# Minibinder design against a Negativicutes histidine kinase

The target was a histidine kinase from Negativicutes, possibly a single domain of it.

Target sequence: MDFEKDELQTQILDNMPYGVYCLDPTRTIKYWSKGAEMISGYSAEEMIGRHCYENWLDHIDNQGVHLCKTMCPMTATMFDGKPRKAKVWLKAKNGARVPVLVQTAPLYQDSKIVGAIEYFYQIEDL

Starting binder sequence: ENYFGIDEETEKEYKKAVRKYSKKNKISFEGKSLFFFLLLGAKNGKKNILIDFLKTYPKKVQKETFELFEKTIKDKKLRKEYKKIKKEVLQ

All structures and changes in binding described here were computed, and none was measured.

## 1. Y3H

The binder's Tyr3, in the N-terminal loop, only grazed the target's Ala86. Introducing Y3H was predicted to leave binding essentially intact. His3 made no lasting target contact, and there had probably been little to lose. The starting design remained the parent, the best design so far and the basis for the next mutant.

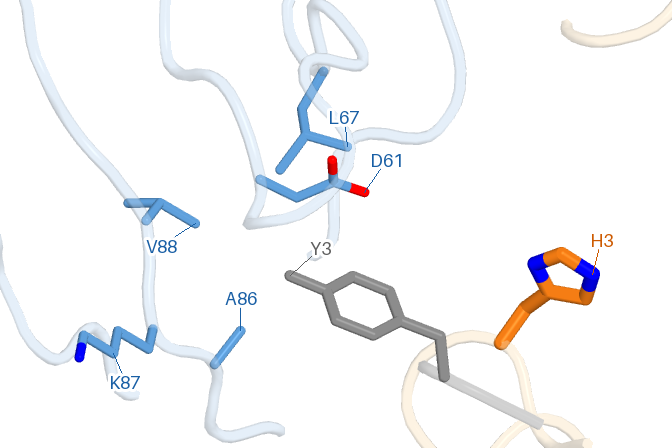
Y3H near the target's Leu67, Ala86 and Val88, with the old side chain gray, the new one orange and target residues blue. The close-ups each come from a single predicted structure, whose polar contacts are dashed; the discussion ignores those that don't recur across predictions.

## 2. F37M/K46Q

Phe37, in binder helix 2, packed against the target's Met71, Thr75, Ala76 and Phe79, while the binder's loop residue Lys46 lay against Phe79. Incorporating F37M/K46Q did not appreciably alter predicted affinity, and the parent was kept.

Met37 retained Thr75, Ala76 and Phe79 but lost Met71, and Gln46 still met Phe79. Elsewhere, the binder's Phe4 traded Leu67 for Arg84, and its Tyr14 left Met71. A flexible, nonpolar methionine could apparently fill much of the ring's space.

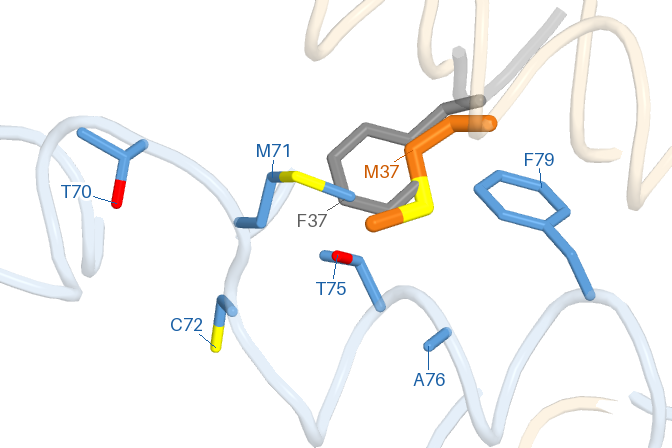
F37M beside the target's Met71, Thr75, Ala76 and Phe79.

## 3. F4I/Y57E

The binder's Phe4 rested on the target's Leu67 and Pro73. Tyr57, in the loop after binder helix 3, packed against the target's Arg27 and hydrogen-bonded to it. Predicted affinity following F4I/Y57E turned out far lower, and the mutant could not be placed reliably. Losing either aromatic ring might have been responsible, and the chance of a glutamate–arginine salt bridge did not rescue the pair.

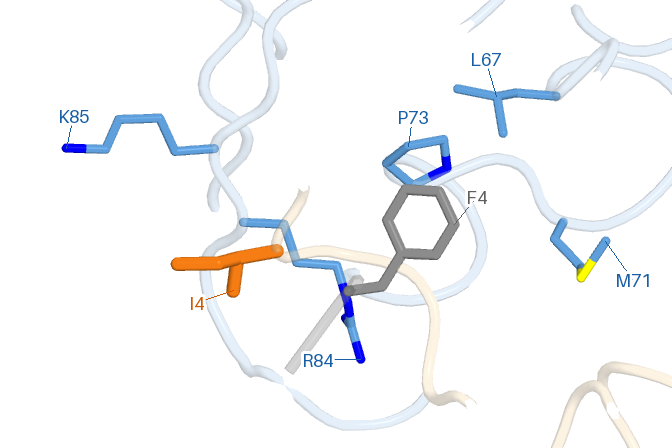
F4I near the target's Leu67, Met71 and Pro73.

## 4. I6W

Ile6, in the binder's N-terminal loop, brushed the target's Arg84. The I6W mutant was predicted to bind far more weakly than the parent and had no well-defined position on the target. The large indole may have crowded the loop or the target surface beside it.

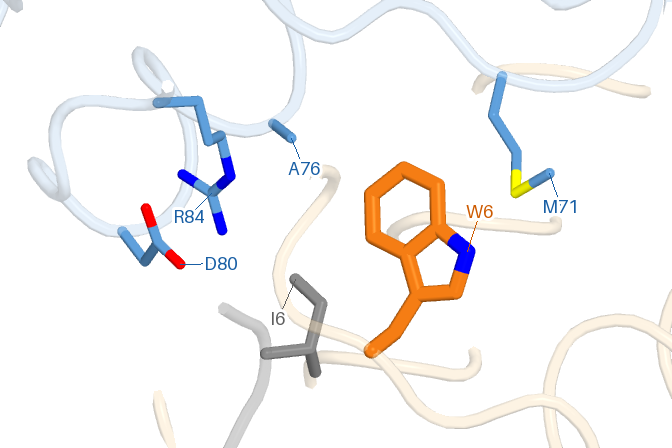
I6W with the target's Met71, Ala76, Asp80 and Arg84.

## 5. G5D/T56S

The binder's Gly5 lightly touched the target's Lys82 and Arg84. Thr56, in binder helix 3, packed on the target's Thr26 and hydrogen-bonded to Arg27. Introducing G5D/T56S sharply lowered predicted binding, leaving the complex uncertain. Aspartate may have restricted a loop that needed glycine's flexibility, or serine may have packed poorly without threonine's methyl group. The two effects could not be separated.

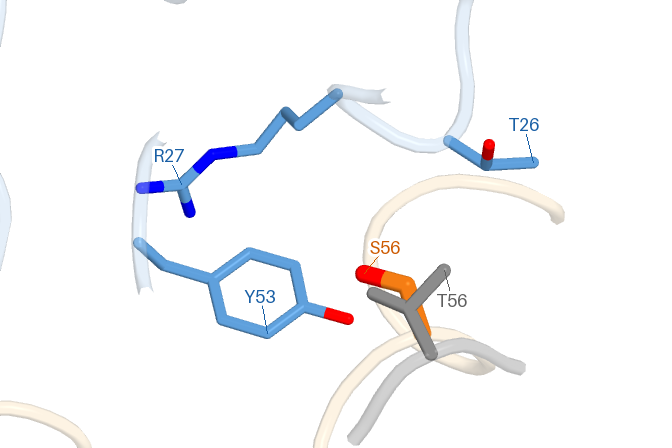
T56S beside the target's Thr26, Arg27 and Tyr53.

## 6. I6F

This edit returned to the binder's Ile6, at the fringe of the target's Arg84. Incorporating I6F greatly reduced predicted affinity, and no dependable binding mode emerged. Together with the tryptophan result, this suggested that the site suited a compact aliphatic side chain better than a ring.

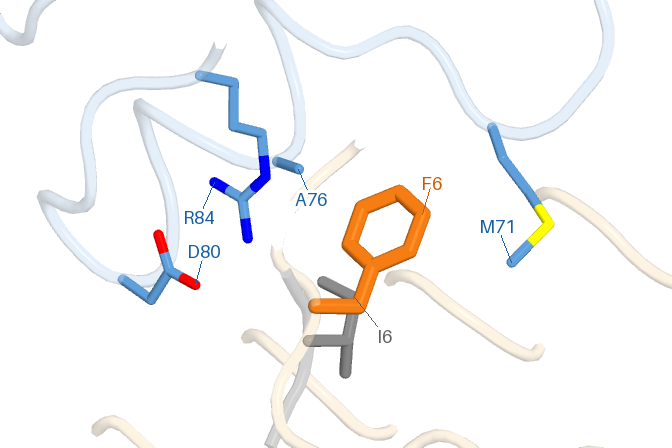
I6F with the target's Met71, Ala76, Asp80 and Arg84.

## 7. F37L

The binder's Phe37 covered the target's Met71, Thr75, Ala76 and Phe79. Predicted affinity following F37L was far lower, with no trustworthy placement of the binder. Since methionine had been tolerated alongside K46Q, aromaticity did not seem essential. Shorter, branched leucine perhaps lacked the reach or shape to fill the site.

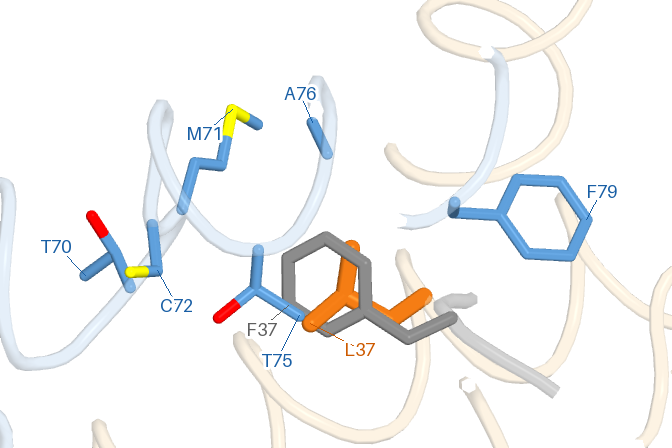
F37L facing the target's Met71, Thr75, Ala76 and Phe79.

## 8. I6E

The binder's Ile6 had only marginal contact with the target's Arg84. The I6E mutant was expected to bind much more weakly than the parent, and its docking was unresolved. Although the target's Lys82 and Arg84 offered positive charge, Asp80 was also close. Glutamate may have been repelled there, or the loop may have needed a small nonpolar residue to hold its shape.

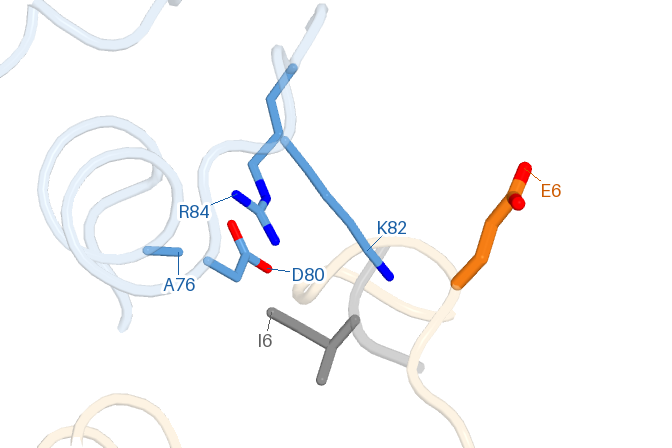
I6E, laid onto the parent's pose, near the target's Ala76, Asp80, Lys82 and Arg84.

## 9. S22A/E88K

Neither Ser22, in binder helix 1, nor Glu88, in binder helix 5, touched the target consistently. Introducing S22A/E88K lowered predicted binding drastically, and no convincing complex was obtained. The contacts did not explain this. The lost hydroxyl or the reversed charge might have disturbed the binder's own fold.

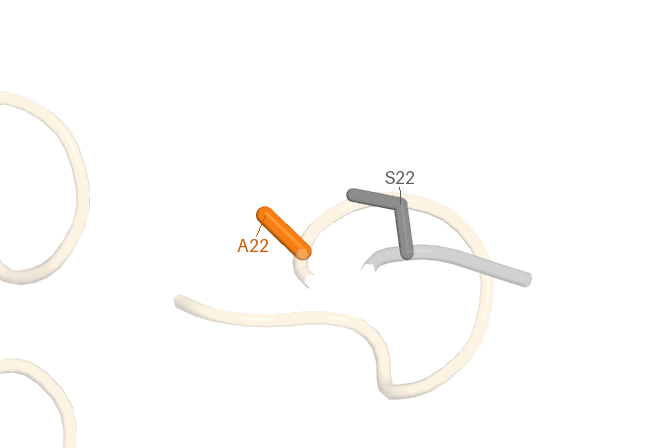
S22A, laid onto the parent's pose, with no target residue close enough to draw.

## 10. F37E

In the parent, Phe37 sat on the largely nonpolar patch formed by the target's Met71, Thr75, Ala76 and Phe79. Incorporating F37E cut predicted affinity severely and left the binder's position in doubt. Burying a carboxylate there would probably cost its hydration while also giving up the ring's packing.

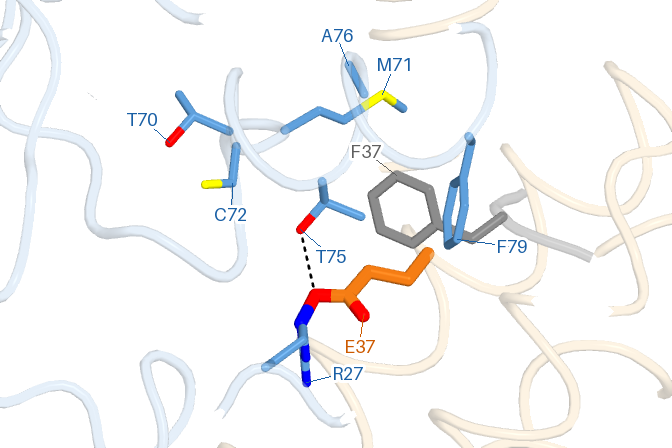
F37E among the target's Arg27, Met71, Thr75, Ala76 and Phe79.

## 11. F36Y/D52F

Phe36, in binder helix 2, packed against the target's Met71, and Asp52, in helix 3, skimmed the target's Pro25 and Thr26. Predicted affinity following F36Y/D52F came out much lower, without a credible bound arrangement. A hydroxyl in nonpolar surroundings or a bulky ring at the rim could each have been unfavorable, but neither edit was tried alone.

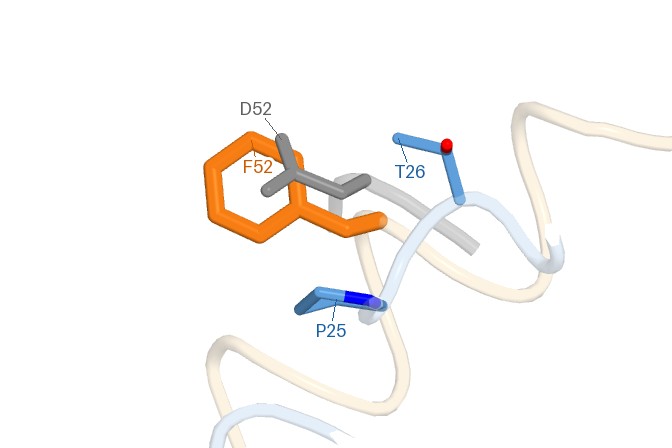
D52F next to the target's Pro25 and Thr26.

## 12. L34A

Leu34, in binder helix 2, had no persistent contact with the target. The L34A mutant was predicted to bind more strongly than the parent and became the new parent. Ala34 made no steady contact either, so the gain was presumably indirect. A small, helix-favoring residue may have helped helix 2 settle and present its neighbors Ser33 and Phe37.

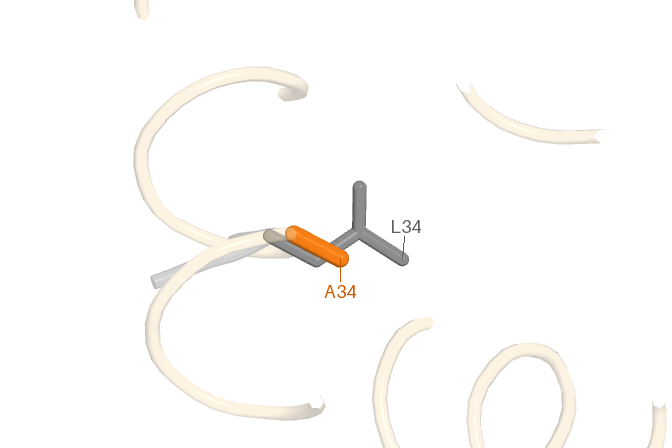
L34A, with no target residue near enough to show.

## 13. L50A

Leu50, in binder helix 3, packed against the target's Phe79. Introducing L50A to the new parent lowered predicted binding steeply, and the mutant found no reliable seat on the target. Alanine probably left a gap in the nonpolar cluster around Phe79, and may also have loosened the binder's core.

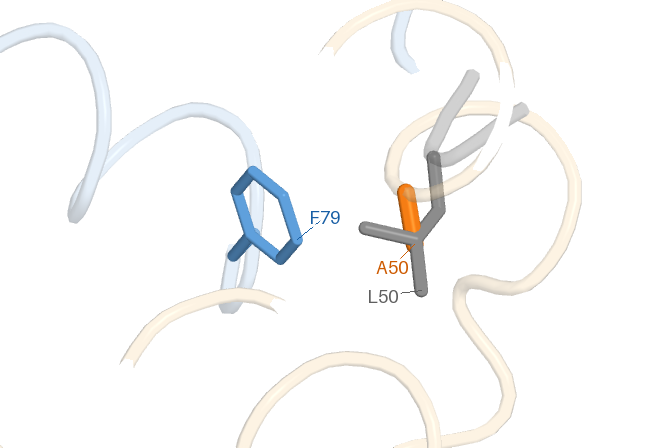
L50A opposite the target's Phe79.

## 14. F29E

Phe29, in binder helix 2, made no sustained target contact. Incorporating F29E boosted predicted affinity, and the edit was carried forward with L34A. Glu29 also stayed clear of the target, so contacts offered no explanation. Glutamate often stabilizes the start of a helix, and it might have done so in this lysine-rich binder.

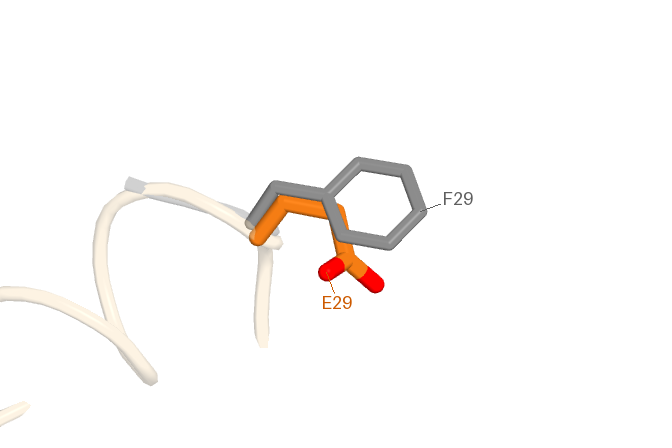
F29E, with no target residue within drawing range.

## 15. K46R

Lys46, in the loop between binder helices 2 and 3, leaned on the target's Phe79. Predicted affinity following K46R was about unchanged, and the edit was not kept.

Arg46 held Phe79 and reached the target's Ile113, as did the binder's Ile49. Meanwhile, a hydrogen bond that the parent made from its Gly5 backbone to the target's Arg84 disappeared. The gains and loss may have offset each other, or simply mattered little.

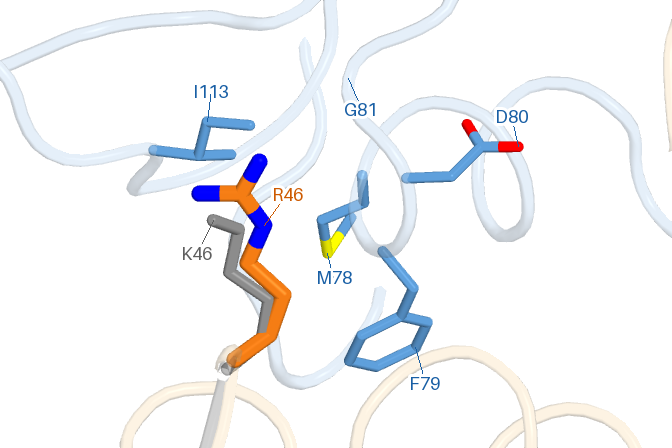
K46R near the target's Phe79, Asp80 and Ile113.

## 16. Y57Q

The binder's Tyr57 both packed on and hydrogen-bonded to the target's Arg27. The Y57Q mutant was predicted to bind far more weakly than the parent, and its orientation could not be established. Glutamine can form hydrogen bonds but offers arginine no aromatic face, which suggested that the ring mattered. Its loss could also have accounted for the F4I/Y57E result.

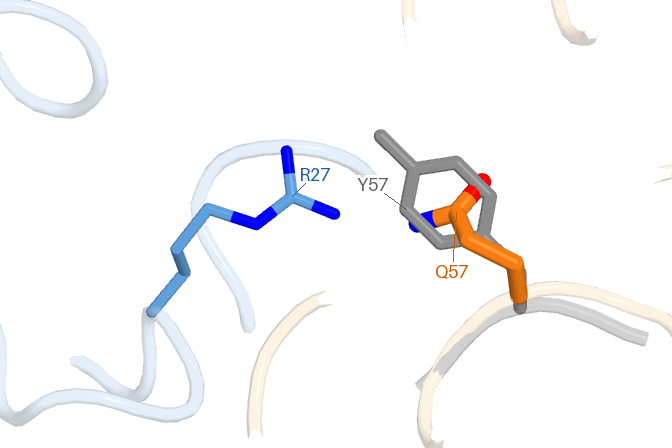
Y57Q beside the target's Arg27.

## 17. F4L/I6V

In the current parent, Phe4 packed against the target's Leu67, Pro73 and Ala86, while Ile6 grazed Met71, Ala76 and Arg84. Introducing F4L/I6V raised predicted binding, and both edits joined L34A/F29E in the parent.

Leu4 packed on Met71 and Pro73, and its backbone took over from Gly5 in hydrogen-bonding to Arg84. Val6 lightly touched Asp80, Lys82 and Arg84, and the binder's Tyr3 gained contact with Pro73. The smaller aliphatic pair probably let the loop fit more closely, though neither edit could be credited individually.

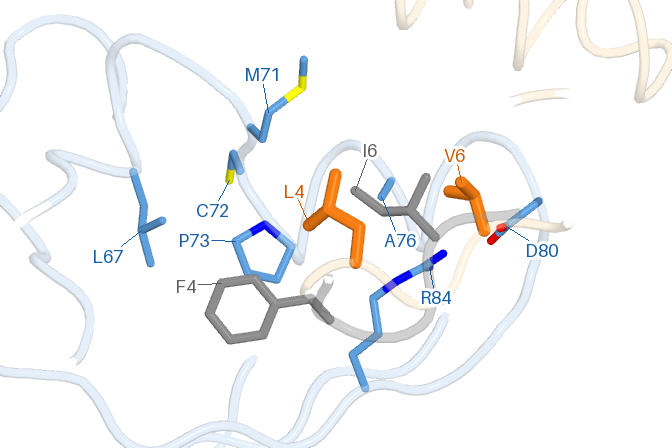
F4L/I6V against the target's Leu67, Met71, Pro73, Asp80 and Arg84.

## 18. A42I

Ala42, in binder helix 2, had no regular target contact. Incorporating A42I made little difference to predicted affinity, so the parent stood. Ile42 likewise stayed off the target, although the binder's Lys46 now reached Ile113. The extra bulk seemed to be accommodated without benefit.

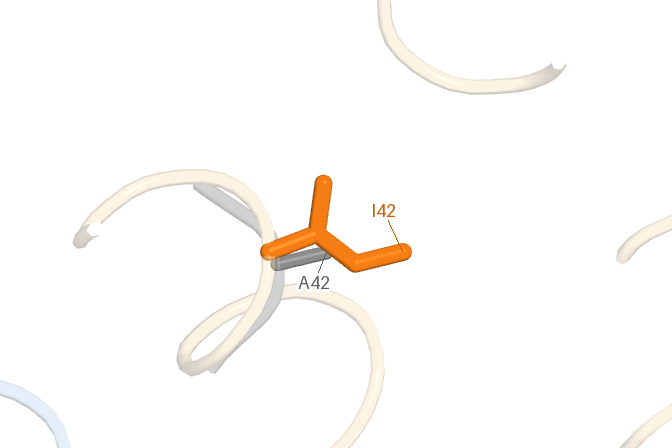
A42I, with no target residue close enough to appear.

## 19. K46R

The binder's Lys46, still resting on the target's Phe79, was edited again in the parent that now carried F4L/I6V. Predicted affinity following K46R turned out much the same, and lysine was retained. Arg46 packed on Phe79 and Ile113 and hydrogen-bonded to the Phe79 backbone. At this probably exposed edge, the new bond may merely have replaced one to water.

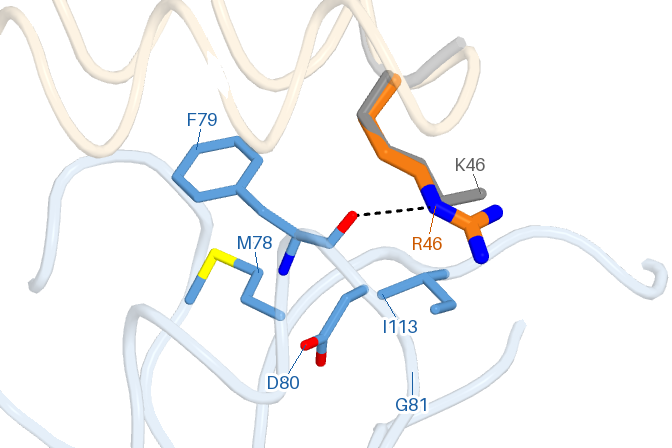
K46R alongside the target's Met78, Phe79 and Ile113.

## Final design

The best design carried F4L/I6V/F29E/L34A. It was predicted to bind far better than the starting design, with a confidently modelled interface.

Final binder sequence: ENYLGVDEETEKEYKKAVRKYSKKNKISEEGKSAFFFLLLGAKNGKKNILIDFLKTYPKKVQKETFELFEKTIKDKKLRKEYKKIKKEVLQ

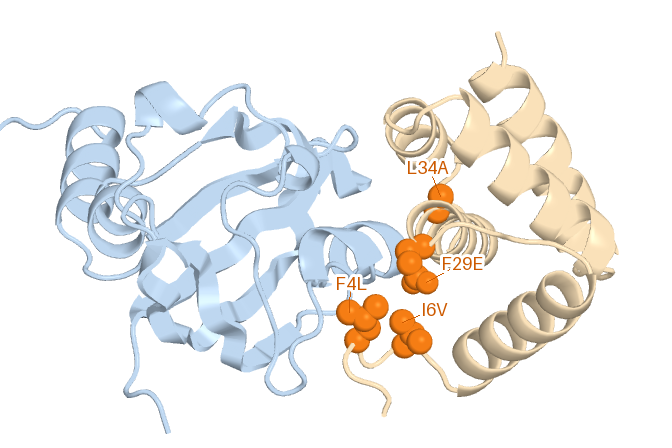
The whole final complex, with the target pale blue, the binder pale orange and side chains that differ from the start as orange spheres.

## What this target wants from a binder

The predictions favored nonpolar coverage of the target's Met71, Thr75, Ala76 and Phe79. The binder's Phe37 spanned this patch, with Tyr14 and Phe36 on Met71, and Leu40, Ile49, Leu50 and Phe53 around Phe79. Position 37 did best with a long or broad hydrophobic side chain: methionine was tolerated in a double mutant, but leucine and glutamate were not. Position 50 needed more bulk than alanine.

At the target's Arg27, the models favored keeping the binder's Tyr57, which packed there with Phe53 while Thr56 supplied a hydrogen bond. The binder's Ser33 also hydrogen-bonded to the target's Thr70 backbone, though it was never varied.

Near the target's Pro73 and Arg84, the preferred binder loop paired Leu4 with Val6. Aromatic rings and glutamate at position 6 were strongly disfavored. Position 46 accepted lysine, arginine or, alongside F37M, glutamine, and extra contacts there brought no clear predicted gain.

Away from the interface, the predictions favored Glu29 and Ala34 over larger hydrophobic residues in binder helix 2. Distance from the target did not make an edit safe, however: S22A/E88K was predicted to be as much a change to avoid as stripping the nonpolar cover from Phe79 or the tyrosine from Arg27.